Nanobody replacements against a DUF2283 protein

The target is a DUF2283 domain-containing protein from Chthonomonadetes, or possibly one domain of it: MPSFELRYDEDNDVLEVTFASPDERLARSFALNDHIFLYADPSFNILAGMAFYNYSSLLLVSETELTELAGLSEAQRQACLNLLLDRPASLFFDLTDPDQLIARVIAPDLEPLVLSSYP

The starting nanobody is: QVQLQESGGGLVQAGGSLRLSCAASGSISGIIPMGWYRQAPGKEREFVAAITKGGVTGYADSVKGRFTISRDNAKNTVYLQMNSLKPEDTAVYYCAVLQFSGGFYYYWGQGTQVTVSS

Co-folded model of the target and the binder:
């Protein structure tokens, strides 16, 4: 399993994920939309972290639009989508329609009955 | 260490109503959403409805407009009001919570049977 650290702020409903050894000099904060942020290098090669604001609400919607990706160049948008399709990002959300920039936020694996229902 | 107690299931005729309750107890800090799933014979368990501590709700399309989820945060209890019941709503209904406590943990109730006769 990938090594990562989770922090959930129950009062503010924020999930923060930090991956094992981010290089702080390379990583920058990039918004996917008003609620979901990546901490990654500008070329989207290395994912250092993620933040989910209103995380419980994100879990209840069937889909969320990654509106900020529409403003990237096609090459950068595709690099970001490729980063998001693989672990570790795919543990926290599912790109259900990458061409329309649509995703669904999920909780990572460990749900014994829901795992068979959540692909 | 979350314990869930469901109640309110039973037999009802099509078009009728039932209200399910689920009370959470034990170590209840870090509960993210609370909600309901159901499993009919020969089918996989499916999502029904969930509600956040802040009152944001989500519903499966098959129950939207007929079922209403609500939550009493002081009692850590979630309710599912089921109106306009149909035979296809027949299932065991399970209360579920997602808790963050150093990691993600799911807790499930034992289930309550809902049977809707035609």
């Amino acid at each position: 399993m990938p090594s990562f650290e989770l922090r959930y702020d129950e009062d503010n409903d924020v999930l923060e994920v930090t991956f094992a050894s981010p290089d702080e000099r390379l990583a920058r904060s990039f918004a996917l939309n008003d609620h979901i942020f990546l901490y990654a290098d500008p070329s989207f090669n290395i994912l250092a972290g993620m933040a989910f604001y209103n995380y419980s609400s994100l879990l209840l919607v069937s889909e969320t639009e990654l509106t900020e990706l529409a403003g990237l160049s096609e090459a950068q948008r595709q690099a970001c989508l490729n980063l998001l399709l693989d672990r570790p990002a795919s543990l926290f959300f599912d790109l259900t329609d990458p061409d329309q920039l649509i995703a669904r936020v999920i909780a990572p694996d460990l749900e014994p009955l829901v795992l068979s229902s959540y692909p | 260490q979350v314990q869930l107690q469901e109640s309110g299931g039973g037999l009802v005729q099509a078009g009728g109503s039932l209200r399910l309750s689920c009370a959470a107890s034990g170590s209840i800090s870090g509960i993210i959403p609370m909600g309901w799933y159901r499993q009919a014979p020969g089918k996989e368990r499916e999502f029904v409805a969930a509600i956040t501590k802040g009152g944001v709700t989500g519903y499966a399309d098959s129950v939207k407009g007929r079922f209403t989820i609500s939550r009493d945060n002081a009692k850590n209890t979630v309710y599912l009001q089921m109106n306009s019941l149909k035979p296809e709503d027949t299932a065991v209904y399970y209360c579920a919570v997602l808790q963050f406590s150093g990691g993600f943990y799911y807790y499930w109730g034992q289930g309550t049977q809902v049977t809707v006769s035609s």

The site combines the target's strand residues L6 and Y8, helical residues Y55, S56 and L60, and loop residues including E10, A107, P108, L110 and L113. The binder's CDR1 meets Y8, S56 and E10, its CDR2 lies against the helix and pairs with E10, and its CDR3 spans the strands and the target's 107–113 loop. Nothing here was measured: structures and effects on binding all come from a model.

Numbering runs sequentially along each chain, not by an antibody scheme. Replacements are always in the binder, and each round is compared with the template, the best design so far.

What does Y to L at position 106 do to the starting design? Predicted affinity is lower. In CDR3, Y106 rests against target L110, but the variant cannot be placed reliably. Leucine keeps the hydrophobic character, so this template may depend on the ring's reach or hydroxyl.

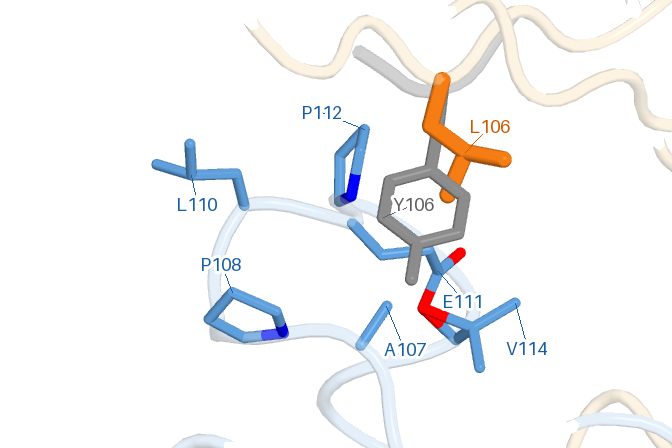
Y to L at position 106, overlaid on the template's pose near target L110, with the old side chain gray, the new one orange and target residues blue. Here and below, any dashes link polar atoms that lie close in one sampled model; the text goes by what most predictions agree on, which may be fewer bonds.

How does L to H at position 98 fare? It is predicted to be severely damaging. The binder's L98, in CDR3, contacts target A107, and with histidine no dependable complex emerges. A polar ring is plausibly a poor partner for alanine's methyl group.

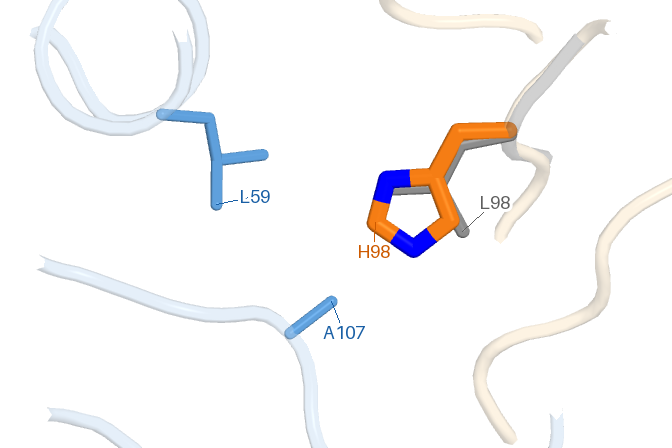
L to H at position 98, overlaid on the template's pose beside target L59 and A107.

What about L to I at position 98 with F to Y at position 100? The pair is computed to be very unfavorable. In the template, L98 meets target A107 and F100 lies along target L6, R7 and Y8; the variant's position is uncertain. Both changes look mild, but earlier branching or an added hydroxyl could upset a close fit, and their effects cannot be separated.

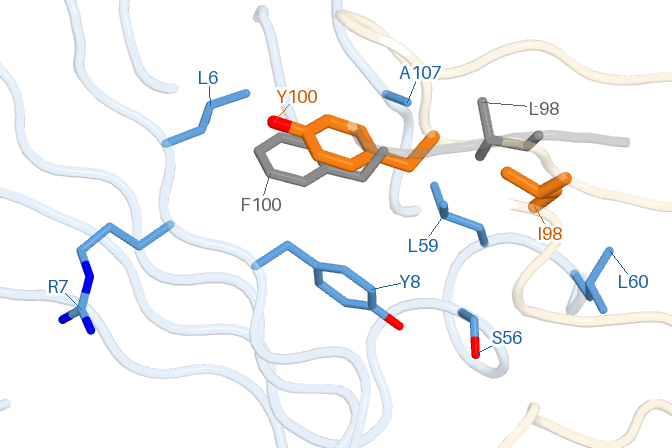
L to I at position 98 and F to Y at position 100, with target L6, R7, Y8 and A107.

What follows from G to D at position 58, F to Y at position 100 and Y to I at position 106? The variant is far less likely to bind, by the model, and has no trustworthy pose. The binder's G58, in CDR2, grazes target L60, so aspartate would put charge beside a hydrocarbon. The aromatics facing the target's strand and L110 change too, leaving the cause open.

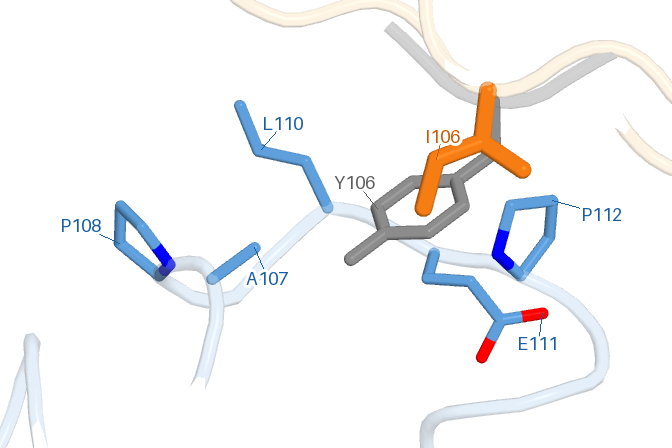
Y to I at position 106, overlaid on the template's pose near target P108 and L110.

How does CDR2 respond to I to F at position 51, T to M at position 57 and G to L at position 58? Predicted affinity is much lower. Each original residue only brushes target L60, and the model cannot settle on an arrangement for the variant. The combined bulk may crowd the helix or distort the binder's loop.

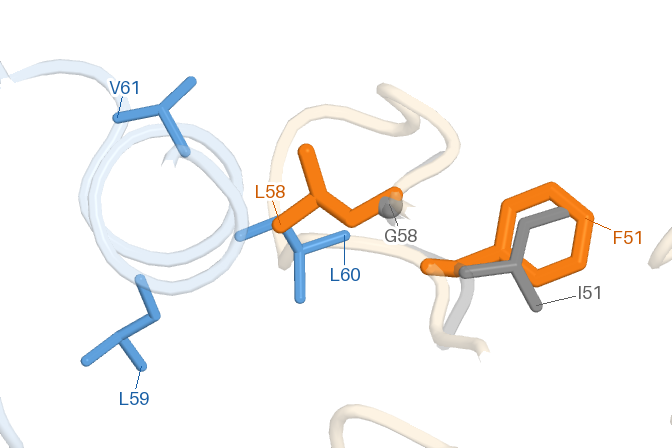
I to F at position 51 and G to L at position 58, overlaid on the template's pose near target L60.

What comes of G to N at position 30 and F to G at position 100? They are computed to be unfavorable together, and the docking becomes uncertain. In CDR1, the backbone of G30 hydrogen-bonds to target E10, and asparagine may restrict that backbone. Glycine at 100 removes the ring covering target L6, R7 and Y8. Either could be responsible.

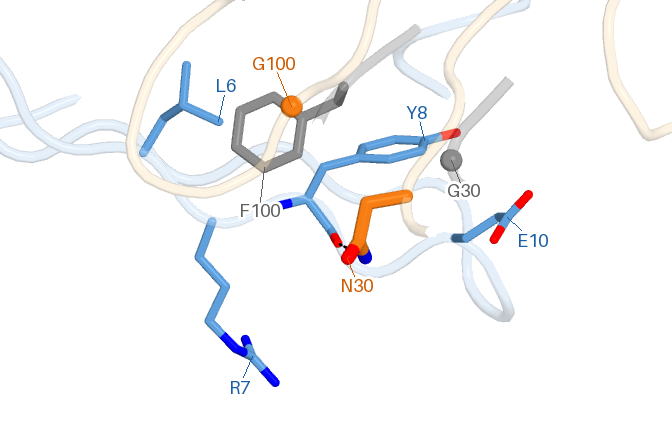
G to N at position 30 and F to G at position 100, with target L6, R7, Y8 and E10.

What is the effect of I to H at position 32? The design becomes much less likely to bind, by the model. The binder's I32, in CDR1, sits against target Y8 and S56, while the histidine variant has no reliable placement. This spot seems to prefer an aliphatic side chain to a polar ring.

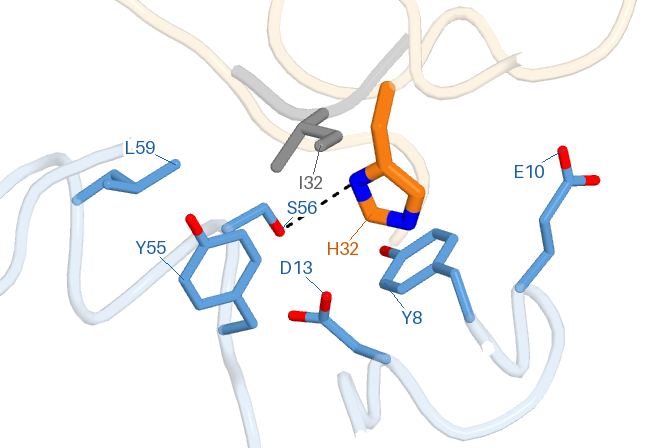
I to H at position 32, with target Y8, Y55 and S56.

And I to L at position 32 with P to V at position 33? Predicted affinity is much higher, and this becomes the template. The pose shifts, with L32 keeping target Y8 and S56 and also reaching Y55. The binder's V33 lightly contacts target S56 and L60, where proline only grazed L60. Leucine's shape may fit better beside the tyrosines, and losing proline may free CDR1, but the credit belongs to the pair.

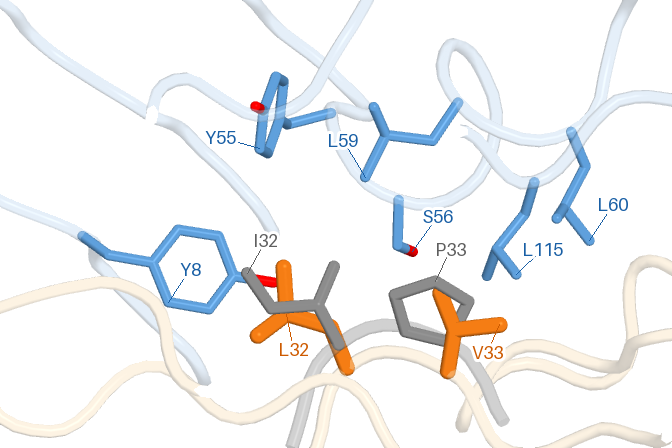
I to L at position 32 and P to V at position 33, with target Y8, Y55, S56 and L60.

What happens with I to T at position 28, G to A at position 58 and Y to N at position 105? The set is predicted to be advantageous and is carried forward. Position 28, in CDR1, has no consistent target contact either way, and position 105, in CDR3, trades a glancing contact with target L113 for one with L110. The new methyl of A58 settles against target L60.

The pose moves again: binder V33 gains target L113, framework Y37 hydrogen-bonds to the L113 backbone, and framework F47 meets target V114. This broader footprint may explain the gain, though no single replacement is isolated.

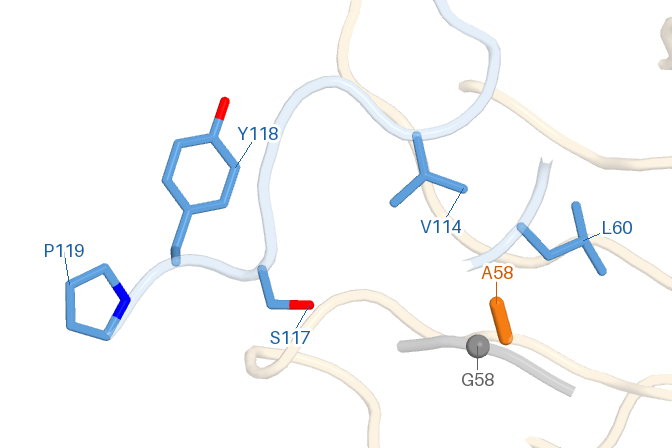
G to A at position 58, with target L60 and V114.

Does S to R at position 29 make a difference? Predicted affinity is about the same, and the template stands. Both residues merely skim target E10 from CDR1. Arginine forms no salt bridge here, so a nearby opposite charge appears to be insufficient.

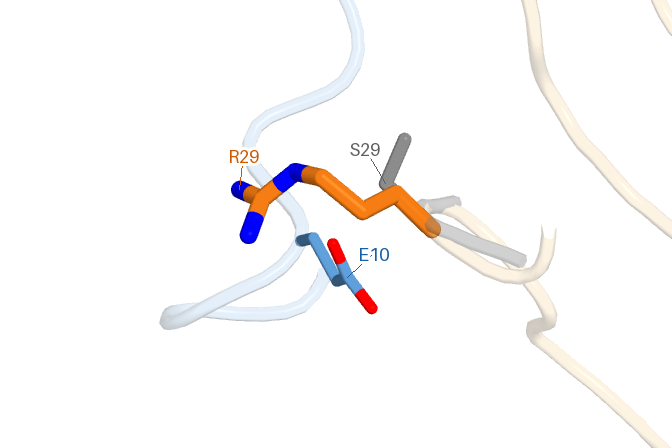
S to R at position 29, with target E10.

What does T to S at position 57 change? It is predicted to be tolerated, without gain, and is not kept. Either residue only brushes target L60, suggesting that threonine's methyl contributes little. The binder's A50 loses its contact with L60 at no evident cost.

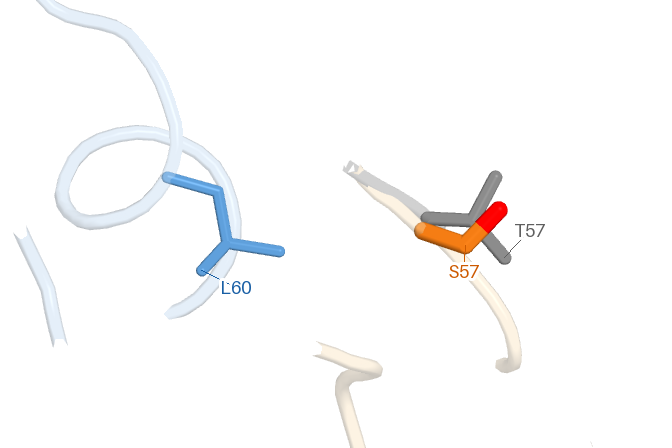
T to S at position 57, with target L60.

How do T to M at position 52 and A to W at position 58 work out? They are computed to be strongly unfavorable, leaving no credible pose. In the template's CDR2, T52 fits against target S56 and L60, and A58 against L60. These small residues already reach the helix, so larger ones probably lack room.

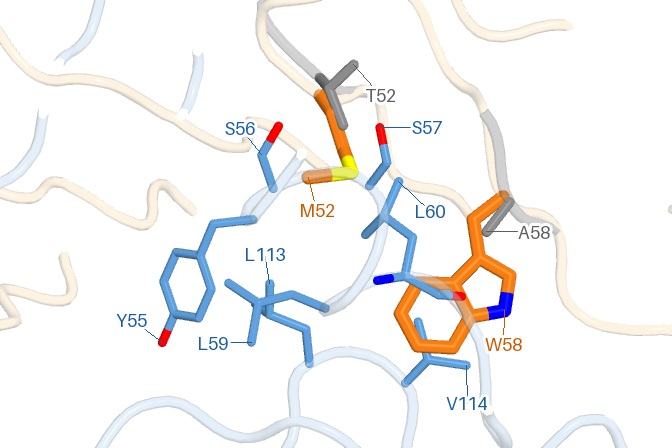
T to M at position 52 and A to W at position 58, overlaid on the template's pose near target S56 and L60.

What results from I to V at position 31 and F to Y at position 104? Predicted affinity is lower. Position 31, in CDR1, stays at the fringe of target E10. In CDR3, F104 nestles among target L6, L15, Y55, A107 and P108; tyrosine loses L15, gains L110 and hydrogen-bonds to Y55. The pose shifts, and binder V33, Y37 and F47 lose their contacts with target L113 and V114. The hydroxyl may reseat the ring at the expense of the wider interface, although valine could contribute.

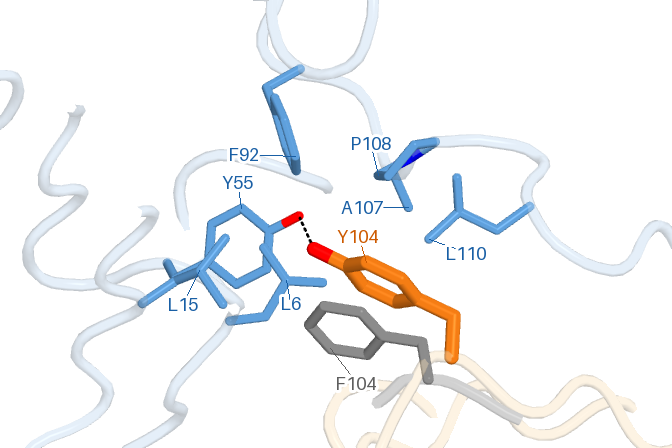
F to Y at position 104, with target L6, L15, Y55, P108 and L110.

What about G to E at position 30? The variant is less likely to bind, by the model. The backbone hydrogen bond to target E10 survives, but the new side chain presses against E10, bringing negative charges together. Repulsion is a likely cause. Farther away, binder Y106 loses its contact with target L113 and its hydrogen bond to the backbone of target E111.

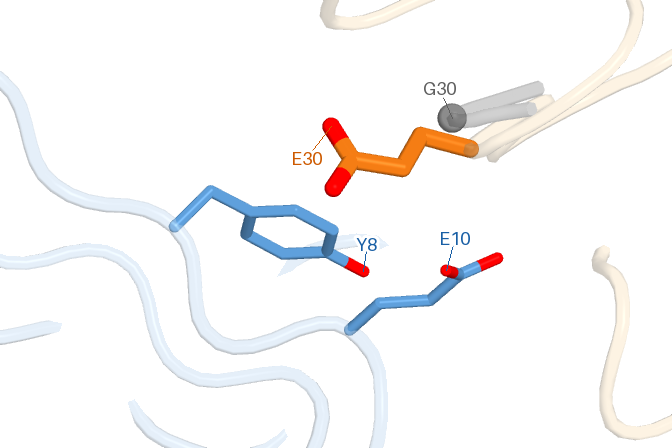
G to E at position 30, with the old binder overlaid on the new pose beside target Y8 and E10.

Where do K to E at position 53 and F to M at position 104 lead? The combination is predicted to be damaging. In CDR2, the salt bridge from K53 to target E10 gives way to neighboring like charges. The binder's M104 keeps target L15, Y55 and P108 but loses L6 and A107, apparently filling the pocket less fully than a ring. Both may contribute.

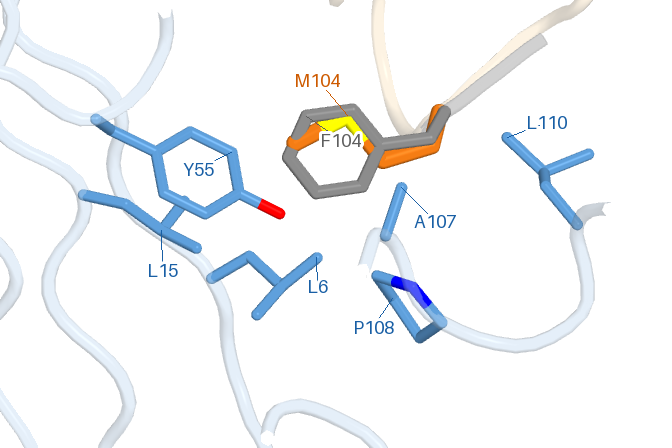
F to M at position 104, with target L6, L15, Y55, A107 and P108.

How does the template take S to G at position 29, L to S at position 32 and L to F at position 98? Predicted affinity falls sharply. Position 29 still skims target E10, but S32 retains only target Y8, giving up Y55 and S56. Position 98 moves from target L113, its partner in this template, to L59 and A107. Binder V33 also loses target L60, and F104 loses target L15. A gap at 32 and extra bulk at 98 could both disturb the hydrophobic center.

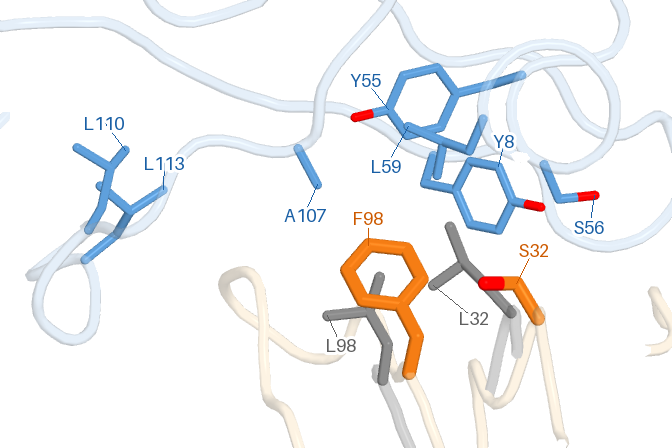
L to S at position 32 and L to F at position 98, with target Y8, Y55, S56, L59, A107 and L113.

What does S to T at position 29 do? It is computed to be roughly neutral, so serine stays. The faint contact with target E10 disappears, which suggests that this position carries little of the interface.

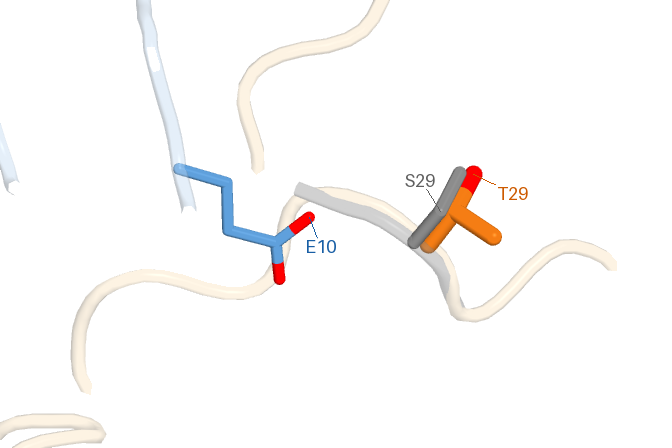
S to T at position 29, with target E10.

What is the outcome of L to I at position 32, V to Y at position 33 and N to Y at position 105? Together they are computed to be unfavorable. Binder I32 loses target Y55, Y33 keeps target L60 but exchanges L113 for L59, and Y105 gives up a light contact with target L110. As the pose shifts, binder Y37, F47 and Y106 lose their links to target L113, V114 and L110, respectively. The large ring at 33 may push that loop away, but the two reversions could also matter.

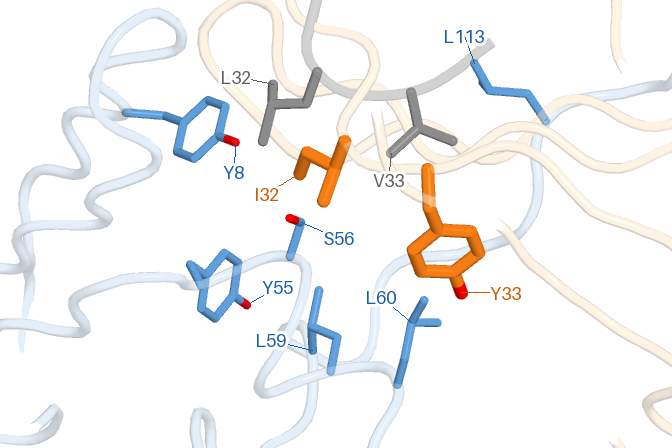
L to I at position 32 and V to Y at position 33, with target Y8, Y55, L59, L60 and L113.

What does Y to L at position 106 do in this template? Predicted affinity is higher, and the replacement is kept. Leucine retains tyrosine's contacts with target L110 and L113 while dropping the hydrogen bond to the E111 backbone, so the contacts alone do not explain the gain. The same replacement lowered predicted affinity in the first round. The pose has since shifted, and leucine may now fit better between the target's leucines.

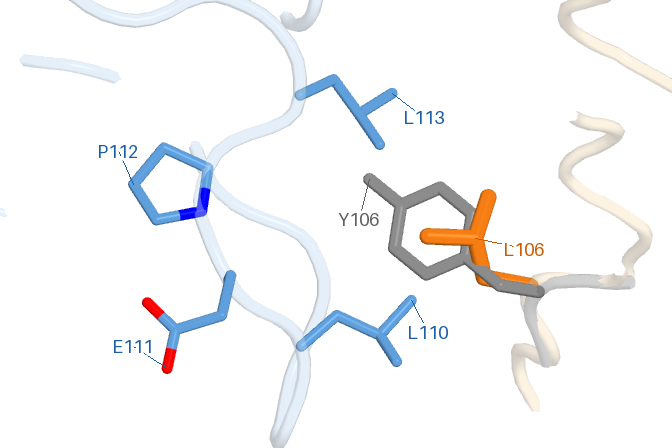
Y to L at position 106, with target L110, E111, P112 and L113.

This design is the best overall, with a confidently modelled interface and much higher predicted affinity than the start. It carries the new residues T28, L32, V33, A58, N105 and L106: QVQLQESGGGLVQAGGSLRLSCAASGSTSGILVMGWYRQAPGKEREFVAAITKGGVTAYADSVKGRFTISRDNAKNTVYLQMNSLKPEDTAVYYCAVLQFSGGFNLYWGQGTQVTVSS

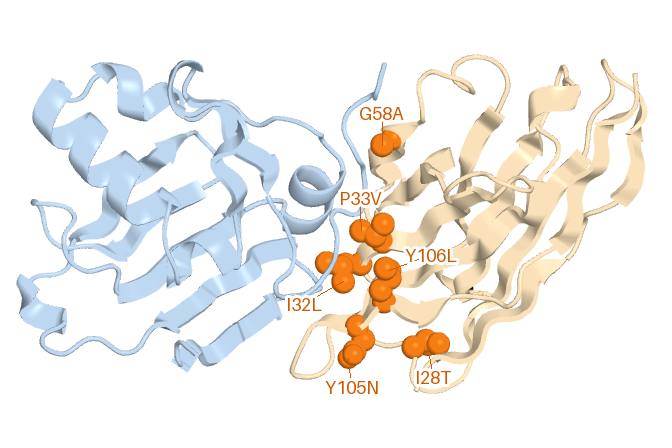
The whole final complex, with the target pale blue, the binder pale orange and side chains that differ from the start as orange spheres.

The predictions favor closely fitted hydrophobic side chains. In CDR3, they favor F104 in the pocket of target L6, L15, Y55, A107 and P108, and F100 against target L6 and Y8, though both were varied only alongside other positions. In CDR1, L32 suits target Y8, Y55 and S56, while compact V33 bridges the helix and target L113. Small binder residues A50, T52 and A58 surround target L60. Framework Y37 and F47 engage target L113 and V114, and in this pose leucine is preferred at binder position 106.

Beside target E10, the predictions favor binder G30 for its backbone hydrogen bond and K53 for its salt bridge, while positions 29 and 57 tolerate the changes tried. They argue against acidic side chains near E10, histidine at 32 or 98, and bulky CDR2 combinations against the helix. Even conservative replacements are best judged in the pose at hand.